Biochemist: A tyrosine on one of the target's helices lies against both contact helices of our minibinder. The target is a FAM69 protein-kinase domain-containing protein, with this sequence: MNLICLSLVKLLFYLAHSPLGSIVLLDFQPRQFVMVDGNLKVTDMDDASTEELSCKEDKDCTLDFPTKSFPLKCSALGKCEGINEKKNLFNAYRYFFTYLLPHSAPPALRPFLSDILNATGDLRYGINETLKAFEKVLHLYKSGLYLQKRPLLLKDYISLKGFRTVEGEDYKCWPSYSHLGCLLSVHGAEEAAAICNSQAQCQSFIITQQRTWTGRPLASFQSSLTDLIPDANAVVYIKRSASSGKRL

The 65-residue binder starts as: MKMTLEELKKIFEKFEKEYADDPEKAIYKEFQLLNYYVEASDPTEEEIDEAFSLFFDALSKITSR

Folding the sequences together gives this model.
Amino acid sequence: MNLICLSLVKLLFYLAHSPLGSIVLLDFQPRQFVMVDGNLKVTDMDDASTEELSCKEDKDCTLDFPTKSFPLKCSALGKCEGINEKKNLFNAYRYFFTYLLPHSAPPALRPFLSDILNATGDLRYGINETLKAFEKVLHLYKSGLYLQKRPLLLKDYISLKGFRTVEGEDYKCWPSYSHLGCLLSVHGAEEAAAICNSQAQCQSFIITQQRTWTGRPLASFQSSLTDLIPDANAVVYIKRSASSGKRL
Amino acid sequence: MKMTLEELKKIFEKFEKEYADDPEKAIYKEFQLLNYYVEASDPTEEEIDEAFSLFFDALSKITSR
Repeated sequence: MNLICLSLVKLLFYLAHSPLGSIVLLDFQPRQFVMVDGNLKVTDMDDASTEELSCKEDKDCTLDFPTKSFPLKCSALGKCEGINEKKNLFNAYRYFFTYLLPHSAPPALRPFLSDILNATGDLRYGINETLKAFEKVLHLYKSGLYLQKRPLLLKDYISLKGFRTVEGEDYKCWPSYSHLGCLLSVHGAEEAAAICNSQAQCQSFIITQQRTWTGRPLASFQSSLTDLIPDANAVVYIKRSASSGKRL
Repeated sequence: MKMTLEELKKIFEKFEKEYADDPEKAIYKEFQLLNYYVEASDPTEEEIDEAFSLFFDALSKITSR
């Protein structure tokens, strides 16, 4: 899940609603940001402004970028509505979202990320709608609600509670949390079973107490069953097809 | 098992060279590696912050082309 983009949207929401007025970042470059304890911050506020473009009519409020222009409305107060917020948001789109949102979530959530990408790229969303959309995706991701209509696949697995396997090299998958094998973030065992079914090399997987920053389990996927080690906090899952050729 | 910041930087540079004709793919692979560095390489808080700075430099380089 995309900590950088979520943190950026939260920062831009704060800037749009600041006590000093709506703040625009005039030098919007990725190198102008730092991450400090999971919070995105701007390194130099010298390139920030609260000035809003004055206008007499809507045509005075054309927001121009190298690749695209956006007509904005001239308010009754003679200011272009939301221009600072929309400038920041489109810069977040072109420097961050286009690179980081594709493939940043399970396939079932990709339509929601695509909707955010398109709506920010067209400036159909302001920062409030964008933040709400990101929060919705994060909620679905953490809760596993994107899985609720999937077939139950664990019936095709044997579960061995209280065991893990011997660590060693195995097939690699991308993007793995281990350089020695395939270690992926999952909502739970049912999602791990779906992943293992989708990977021709996968015959078993292990879930332990290990968790990522979102609180999601890590599942280790294996091409064969290795020696079992007692571990009260682990479960090994084995494809029934992988075990069917052996007499117990 | 612990990946160092120097190893992370070298792999970023390798991806940028390997995918020189597809910089969006290079950044995607660097972003994925960054995420897994943070979760799997047992870095200190300072090392995490420095890893993000390396990534923002790479992203700025790509977007300035």

Structural biologist: That is target Tyr99. The binder's second helix runs from there to target loops carrying Trp174, Tyr177 and Trp213, while its third covers target Ile4, Pro30 and Phe96. All the structures and effects here are computed rather than measured, and real binding may differ.

Biochemist: The starting design is our template until something beats it. What do the binder edits Tyr36Val and Thr63Phe do?

Structural biologist: Tyr36, in helix two, touches target Tyr177; Thr63, in helix three, meets target Tyr95 and Tyr99. The variant is predicted to bind worse. Those contacts persist and Phe63 adds target Pro30, but binder Glu39 trades its hydrogen bond to the target's Trp213 backbone for one to Tyr177. Either size change could disturb the fit.

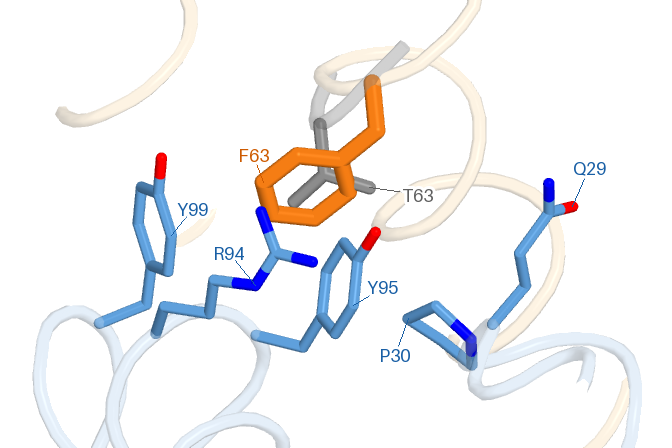
Thr63Phe is shown with the old side chain gray, the new one orange, and target residues including Pro30, Tyr95 and Tyr99 blue. Only one of the repeated predictions is pictured each time, with dashes for its possible hydrogen bonds; a bond that most other predictions lack is treated as absent in the text.

Biochemist: And Phe31Val with Phe56Ile?

Structural biologist: Phe31, in helix two, rests on target Asn2, Ile4 and Leu100. Phe56, in helix three, nestles among target Ile4, Pro30, Phe33, Val34, Leu40 and Phe96. The modelled interaction gets much weaker. Val31 keeps only target Leu100, and Ile56 reaches just target Pro30 and Arg31. The smaller side chains probably leave hydrophobic space unfilled.

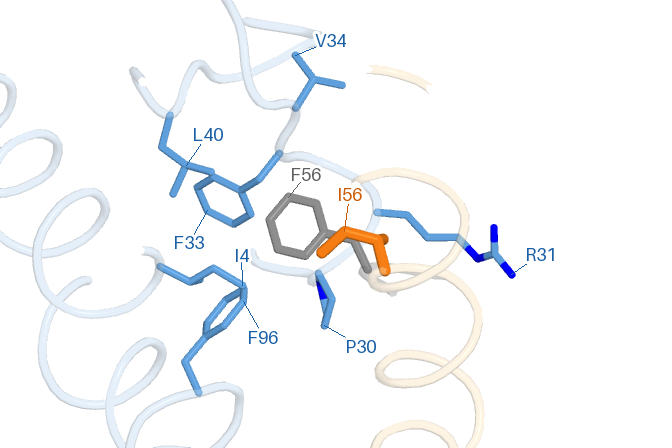
Phe56Ile appears among target Ile4, Pro30, Phe33 and Phe96.

Biochemist: What about Tyr36Met and Ser60Trp?

Structural biologist: Tyr36 lies on target Tyr177, while Ser60 sits against target Pro30 and Arg31, hydrogen-bonding to the latter's backbone. This pair is predicted to destabilize the complex severely. No reliable arrangement emerges, so I can only suspect that tryptophan overcrowds the serine's space.

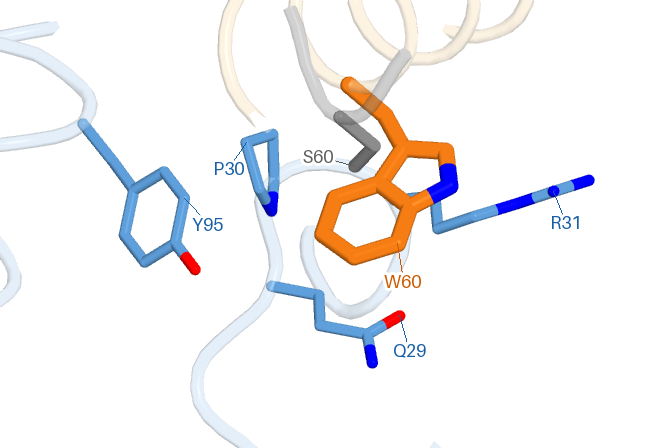
Ser60Trp is drawn beside target Pro30, Arg31 and Tyr95.

Biochemist: Suppose we take Phe31Ser and Phe56Val?

Structural biologist: Both original rings touch target Ile4, with Phe56 also entering the pocket by target Phe33 and Phe96. The variant is predicted to bind far more weakly. Ser31 hydrogen-bonds to target Asn2, and Val56 meets only target Pro30 and Arg31. A polar contact apparently cannot repay the lost aromatic packing.

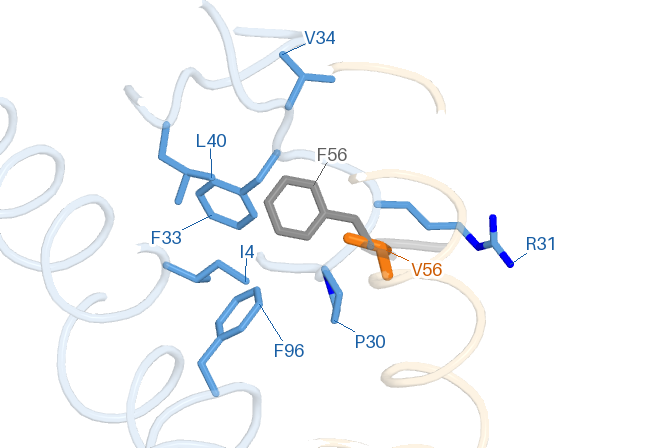
Target Pro30, Arg31, Phe33 and Phe96 surround Phe56Val.

Biochemist: How do Phe31Tyr and Ile62Val fare?

Structural biologist: Phe31 contacts target Asn2, Ile4 and Leu100, and Ile62 contacts target Tyr99. Predicted binding is about the same. All that packing survives, and Tyr31 adds a hydrogen bond to target Asn2. Keeping the ring probably preserves the fit.

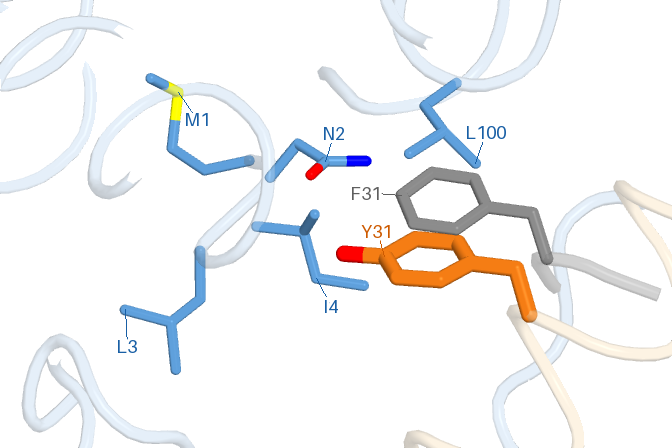
Phe31Tyr is seen with target Asn2, Ile4 and Leu100.

Biochemist: And Tyr36Val paired with Phe55Ile?

Structural biologist: Tyr36 meets target Tyr177; Phe55, in helix three, covers target Ile4 and Leu100. This variant is predicted to bind much worse, and its placement is too uncertain to read contacts. Tyr36Val accompanies a milder loss in its other pairing, which casts suspicion on removing the Phe55 ring without isolating it.

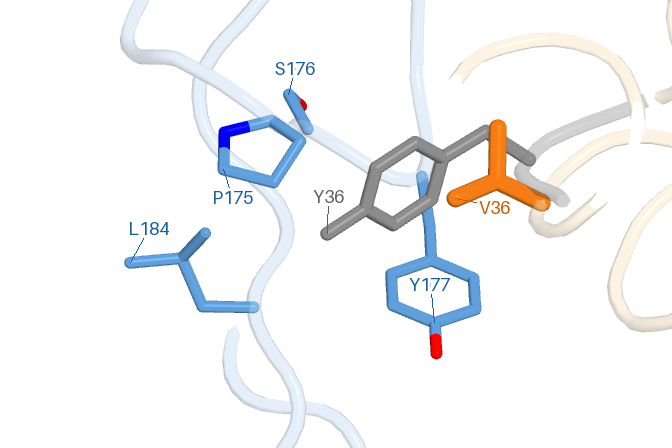
Tyr36Val is pictured near target Pro175, Ser176 and Tyr177.

Biochemist: What happens with Tyr28His and Ala40Asn?

Structural biologist: Tyr28 leans on target His103 and hydrogen-bonds to its backbone; Ala40 has no steady partner. The modelled interaction is essentially unchanged. His28 bonds to the target's Tyr99 backbone instead, and Asn40 to its Arg211 backbone. Losses elsewhere, including binder Tyr36's contact with target Tyr177, may offset the gains.

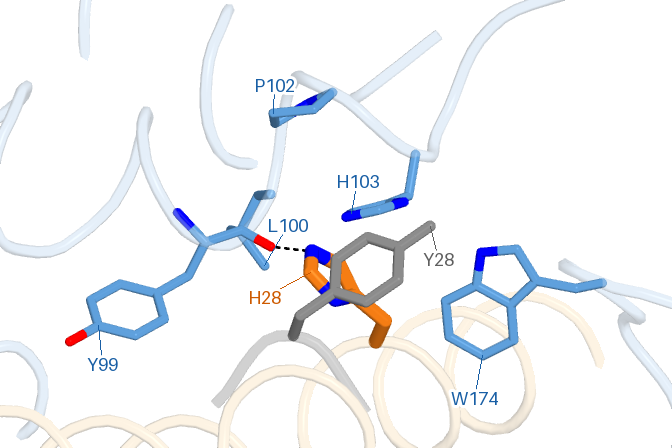
Tyr28His appears with target Tyr99, His103 and Trp174.

Biochemist: What of Leu59Val with Ser60Pro?

Structural biologist: Leu59 fits against target Pro30, Phe96 and Tyr99, and Ser60 bonds to the target's Arg31 backbone. The edits are predicted to destabilize the complex greatly, leaving no trustworthy structure. Proline lacks the amide hydrogen a helix needs, and valine is a poor helix former, so helix three may distort.

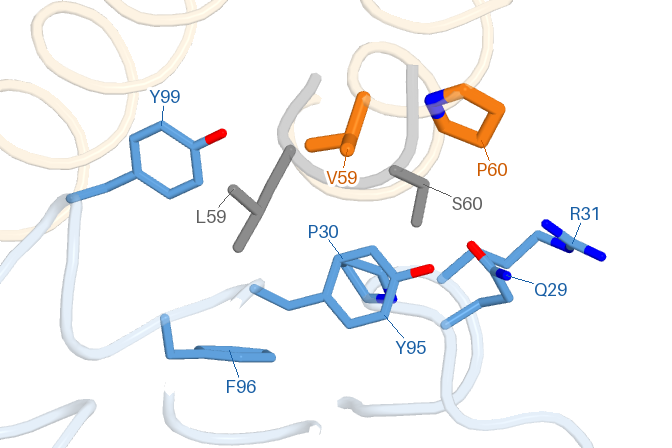
Leu59Val and Ser60Pro are shown by target Pro30, Arg31, Phe96 and Tyr99.

Biochemist: How about Glu24Lys and Asp49Glu?

Structural biologist: Glu24 touches target Tyr99, and Asp49 sits near target Asp37, another negative charge. This variant is predicted to bind better and becomes the template. Lys24 still lies on target Tyr99, while Glu49 grazes target Met35 and Val36 and is no longer close to Asp37. Reduced repulsion is plausible, though lysine against an aromatic ring could also help.

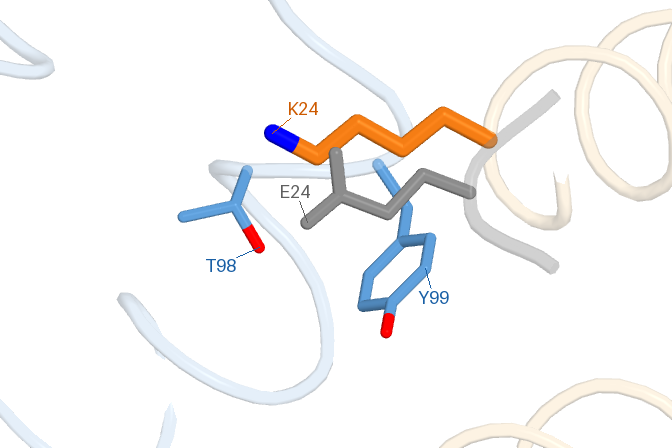
Glu24Lys is drawn next to target Thr98 and Tyr99.

Biochemist: On that template, what do Ile27Tyr and Lys61Arg do?

Structural biologist: Ile27 rests on target Tyr99, and Lys61 makes no lasting contact. The modelled interaction gets far weaker. Tyr27 reaches target Leu100 and bonds to the target's Tyr95 backbone, but binder Phe55 loses target Leu100, and binder Leu59 loses target Phe96 and Tyr99. Since Arg61 stays unengaged, I suspect the new ring displaces its neighbours.

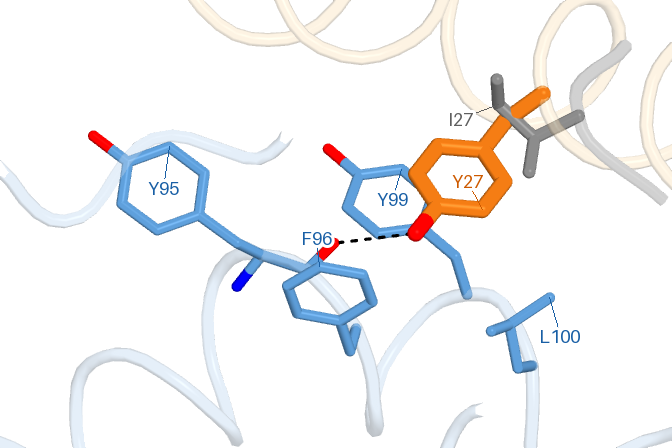
Ile27Tyr is seen among target Tyr95, Phe96, Tyr99 and Leu100.

Biochemist: And Asn35Val with Glu45His?

Structural biologist: Asn35 touches target Tyr177, and Glu45 lies near the like-charged target Asp37. The variant is predicted to bind much more weakly. Val35 keeps its partner, His45 skims the aspartate, and binder Phe56 loses target Phe96. These modest shifts don't explain so large a drop.

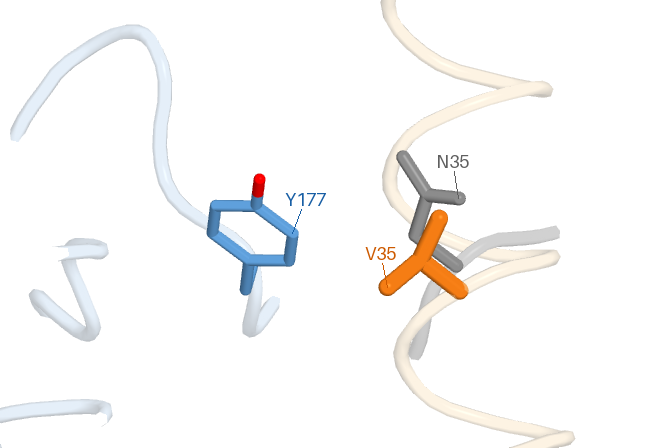
Asn35Val is pictured with target Tyr177.

Biochemist: What comes of Asp57Asn and Leu59Phe?

Structural biologist: Asp57 brushes target Arg31; Leu59 meets target Pro30, Phe96 and Tyr99. Predicted stability stays about level. Asn57 remains peripheral, and Phe59 adds target Tyr95 and Leu100, but binder Phe55 and Phe56 lose target Leu100 and Phe96, respectively. The packing seems merely redistributed.

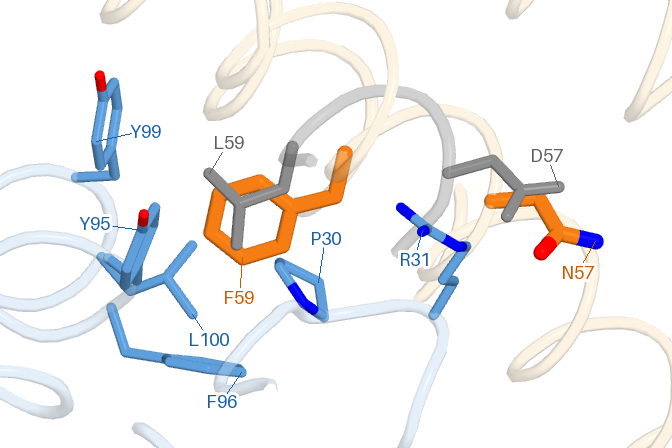
Leu59Phe and Asp57Asn appear with target Pro30, Arg31, Phe96 and Leu100.

Biochemist: What about Tyr28Asp and Ser41Met?

Structural biologist: In this template Tyr28 touches target His103, Trp174 and Pro175, while Ser41, in a loop, has no regular partner. The variant is predicted to bind about as well. Asp28 hydrogen-bonds to target His103 and still touches Trp174, and Met41 stays free. A polar contact may be enough at position 28.

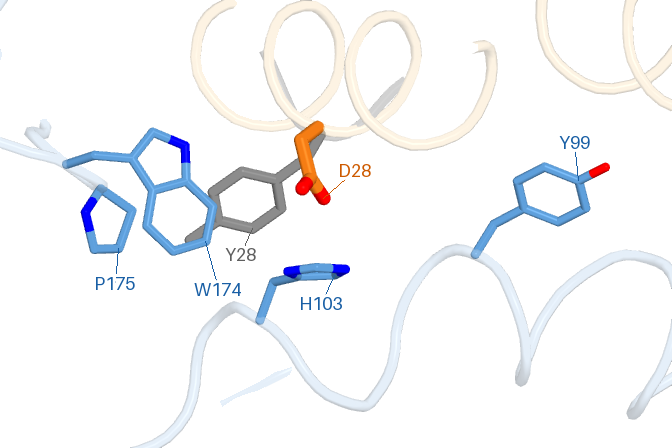
Tyr28Asp is shown near target His103, Trp174 and Pro175.

Biochemist: Suppose we make Asn35Gln and Thr63Ile?

Structural biologist: Asn35 lies against target Tyr177, and Thr63 against target Tyr95 and Tyr99. The modelled interaction gets stronger, so both edits join the template. Those contacts remain, Ile63 adds target Pro30, and binder Tyr28 gains target Leu100. Isoleucine may suit this ring-lined patch, but Phe63 also reaches Pro30 in a losing variant, so shape or the longer glutamine may matter.

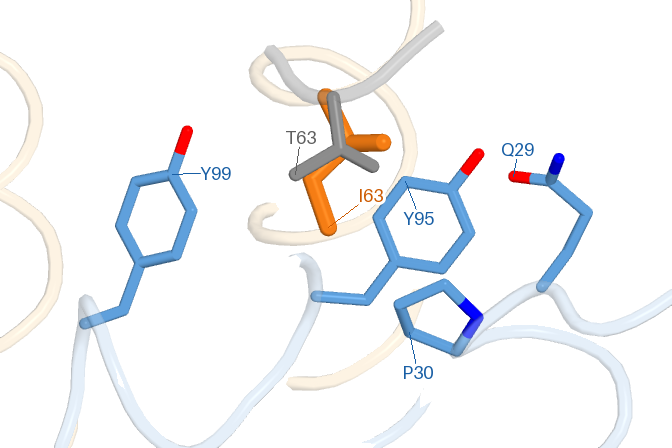
Thr63Ile is drawn with target Pro30, Tyr95 and Tyr99.

Biochemist: And Ile27Val with Phe52Tyr?

Structural biologist: Ile27 contacts target Tyr99; Phe52, in helix three, contacts target Ile4 and Met35. The variant is predicted to bind more tightly and takes over as template. Both new residues keep the same partners, and binder Ile62 leaves target Tyr99. The contacts offer no clear reason for the gain.

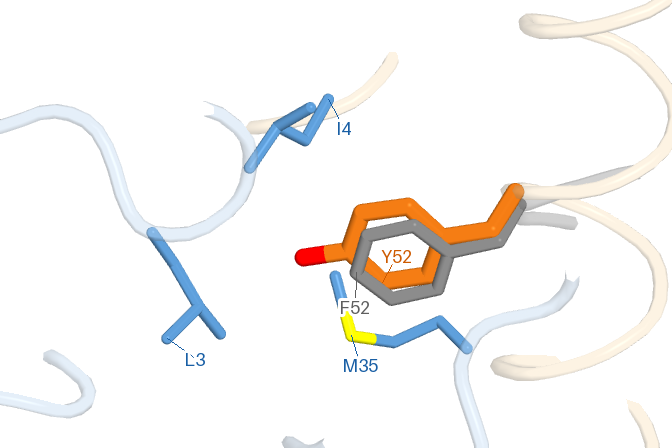
Phe52Tyr appears beside target Leu3, Ile4 and Met35.

Biochemist: How do Lys29Glu and Tyr36Trp compare?

Structural biologist: Lys29 lies on target Trp174, and Tyr36 on target Tyr177. There is little change in predicted binding. Glu29 loses steady contact, while Trp36 keeps target Tyr177 and adds Ser178. The effects may cancel, or both may be small.

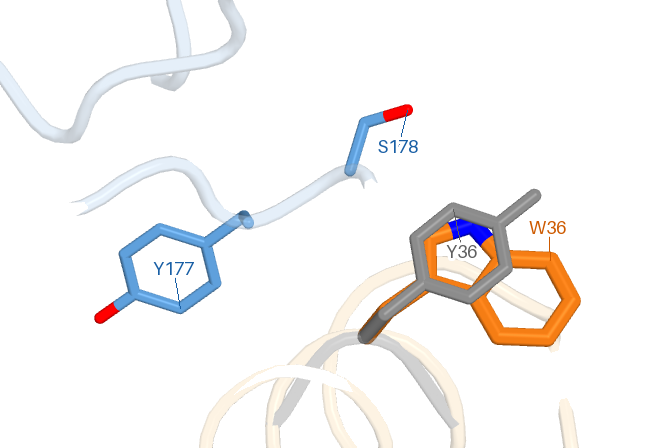
Tyr36Trp is seen by target Tyr177 and Ser178.

Biochemist: What do Lys29Gln and Asp57Tyr do?

Structural biologist: Lys29 again rests on target Trp174, and Asp57 only grazes target Arg31. The modelled interaction holds roughly steady, so the template stands. Gln29 keeps its partner and bonds to the target's Ser176 backbone, and Tyr57 settles against target Arg31. Binder Gln32 and Ala40 lose hydrogen bonds, perhaps balancing those gains.

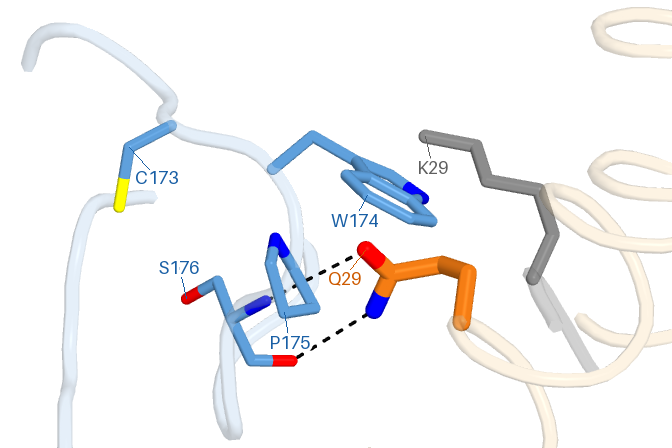
Lys29Gln is pictured with target Trp174, Pro175 and Ser176.

Biochemist: Which design is best overall?

Structural biologist: The one carrying Glu24Lys, Ile27Val, Asn35Gln, Asp49Glu, Phe52Tyr and Thr63Ile. It is predicted to bind far better than the start, with a confidently modelled interface. Its sequence is: MKMTLEELKKIFEKFEKEYADDPKKAVYKEFQLLQYYVEASDPTEEEIEEAYSLFFDALSKIISR

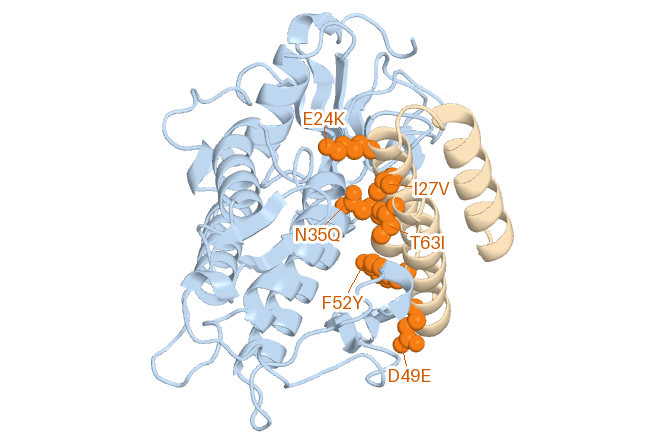
The whole final complex shows the target in pale blue and the binder in pale orange, with side chains that differ from the start as orange spheres.

Biochemist: So what does this target want from a binder?

Structural biologist: The predictions favor an aromatic core: rings at binder positions 31, 52 and 55 around target Ile4, and Phe56 filling the pocket by target Phe33 and Phe96. Alongside, they favor a sizeable hydrophobic residue at 59, small Ser60 bonding to the target's Arg31 backbone, and compact aliphatic side chains at 27 and 63 against target Tyr99. Binder Lys24, Gln35 and Glu49 belong to favored pairs, while positions 28 and 29 look tolerant.

They disfavor shrinking the core rings, adding bulk at 27 or 60, putting proline in helix three, and combining Val35 with His45. Keeping binder position 49 clear of target Asp37 may also help. Because every edit comes paired with another, each single-position preference remains an inference.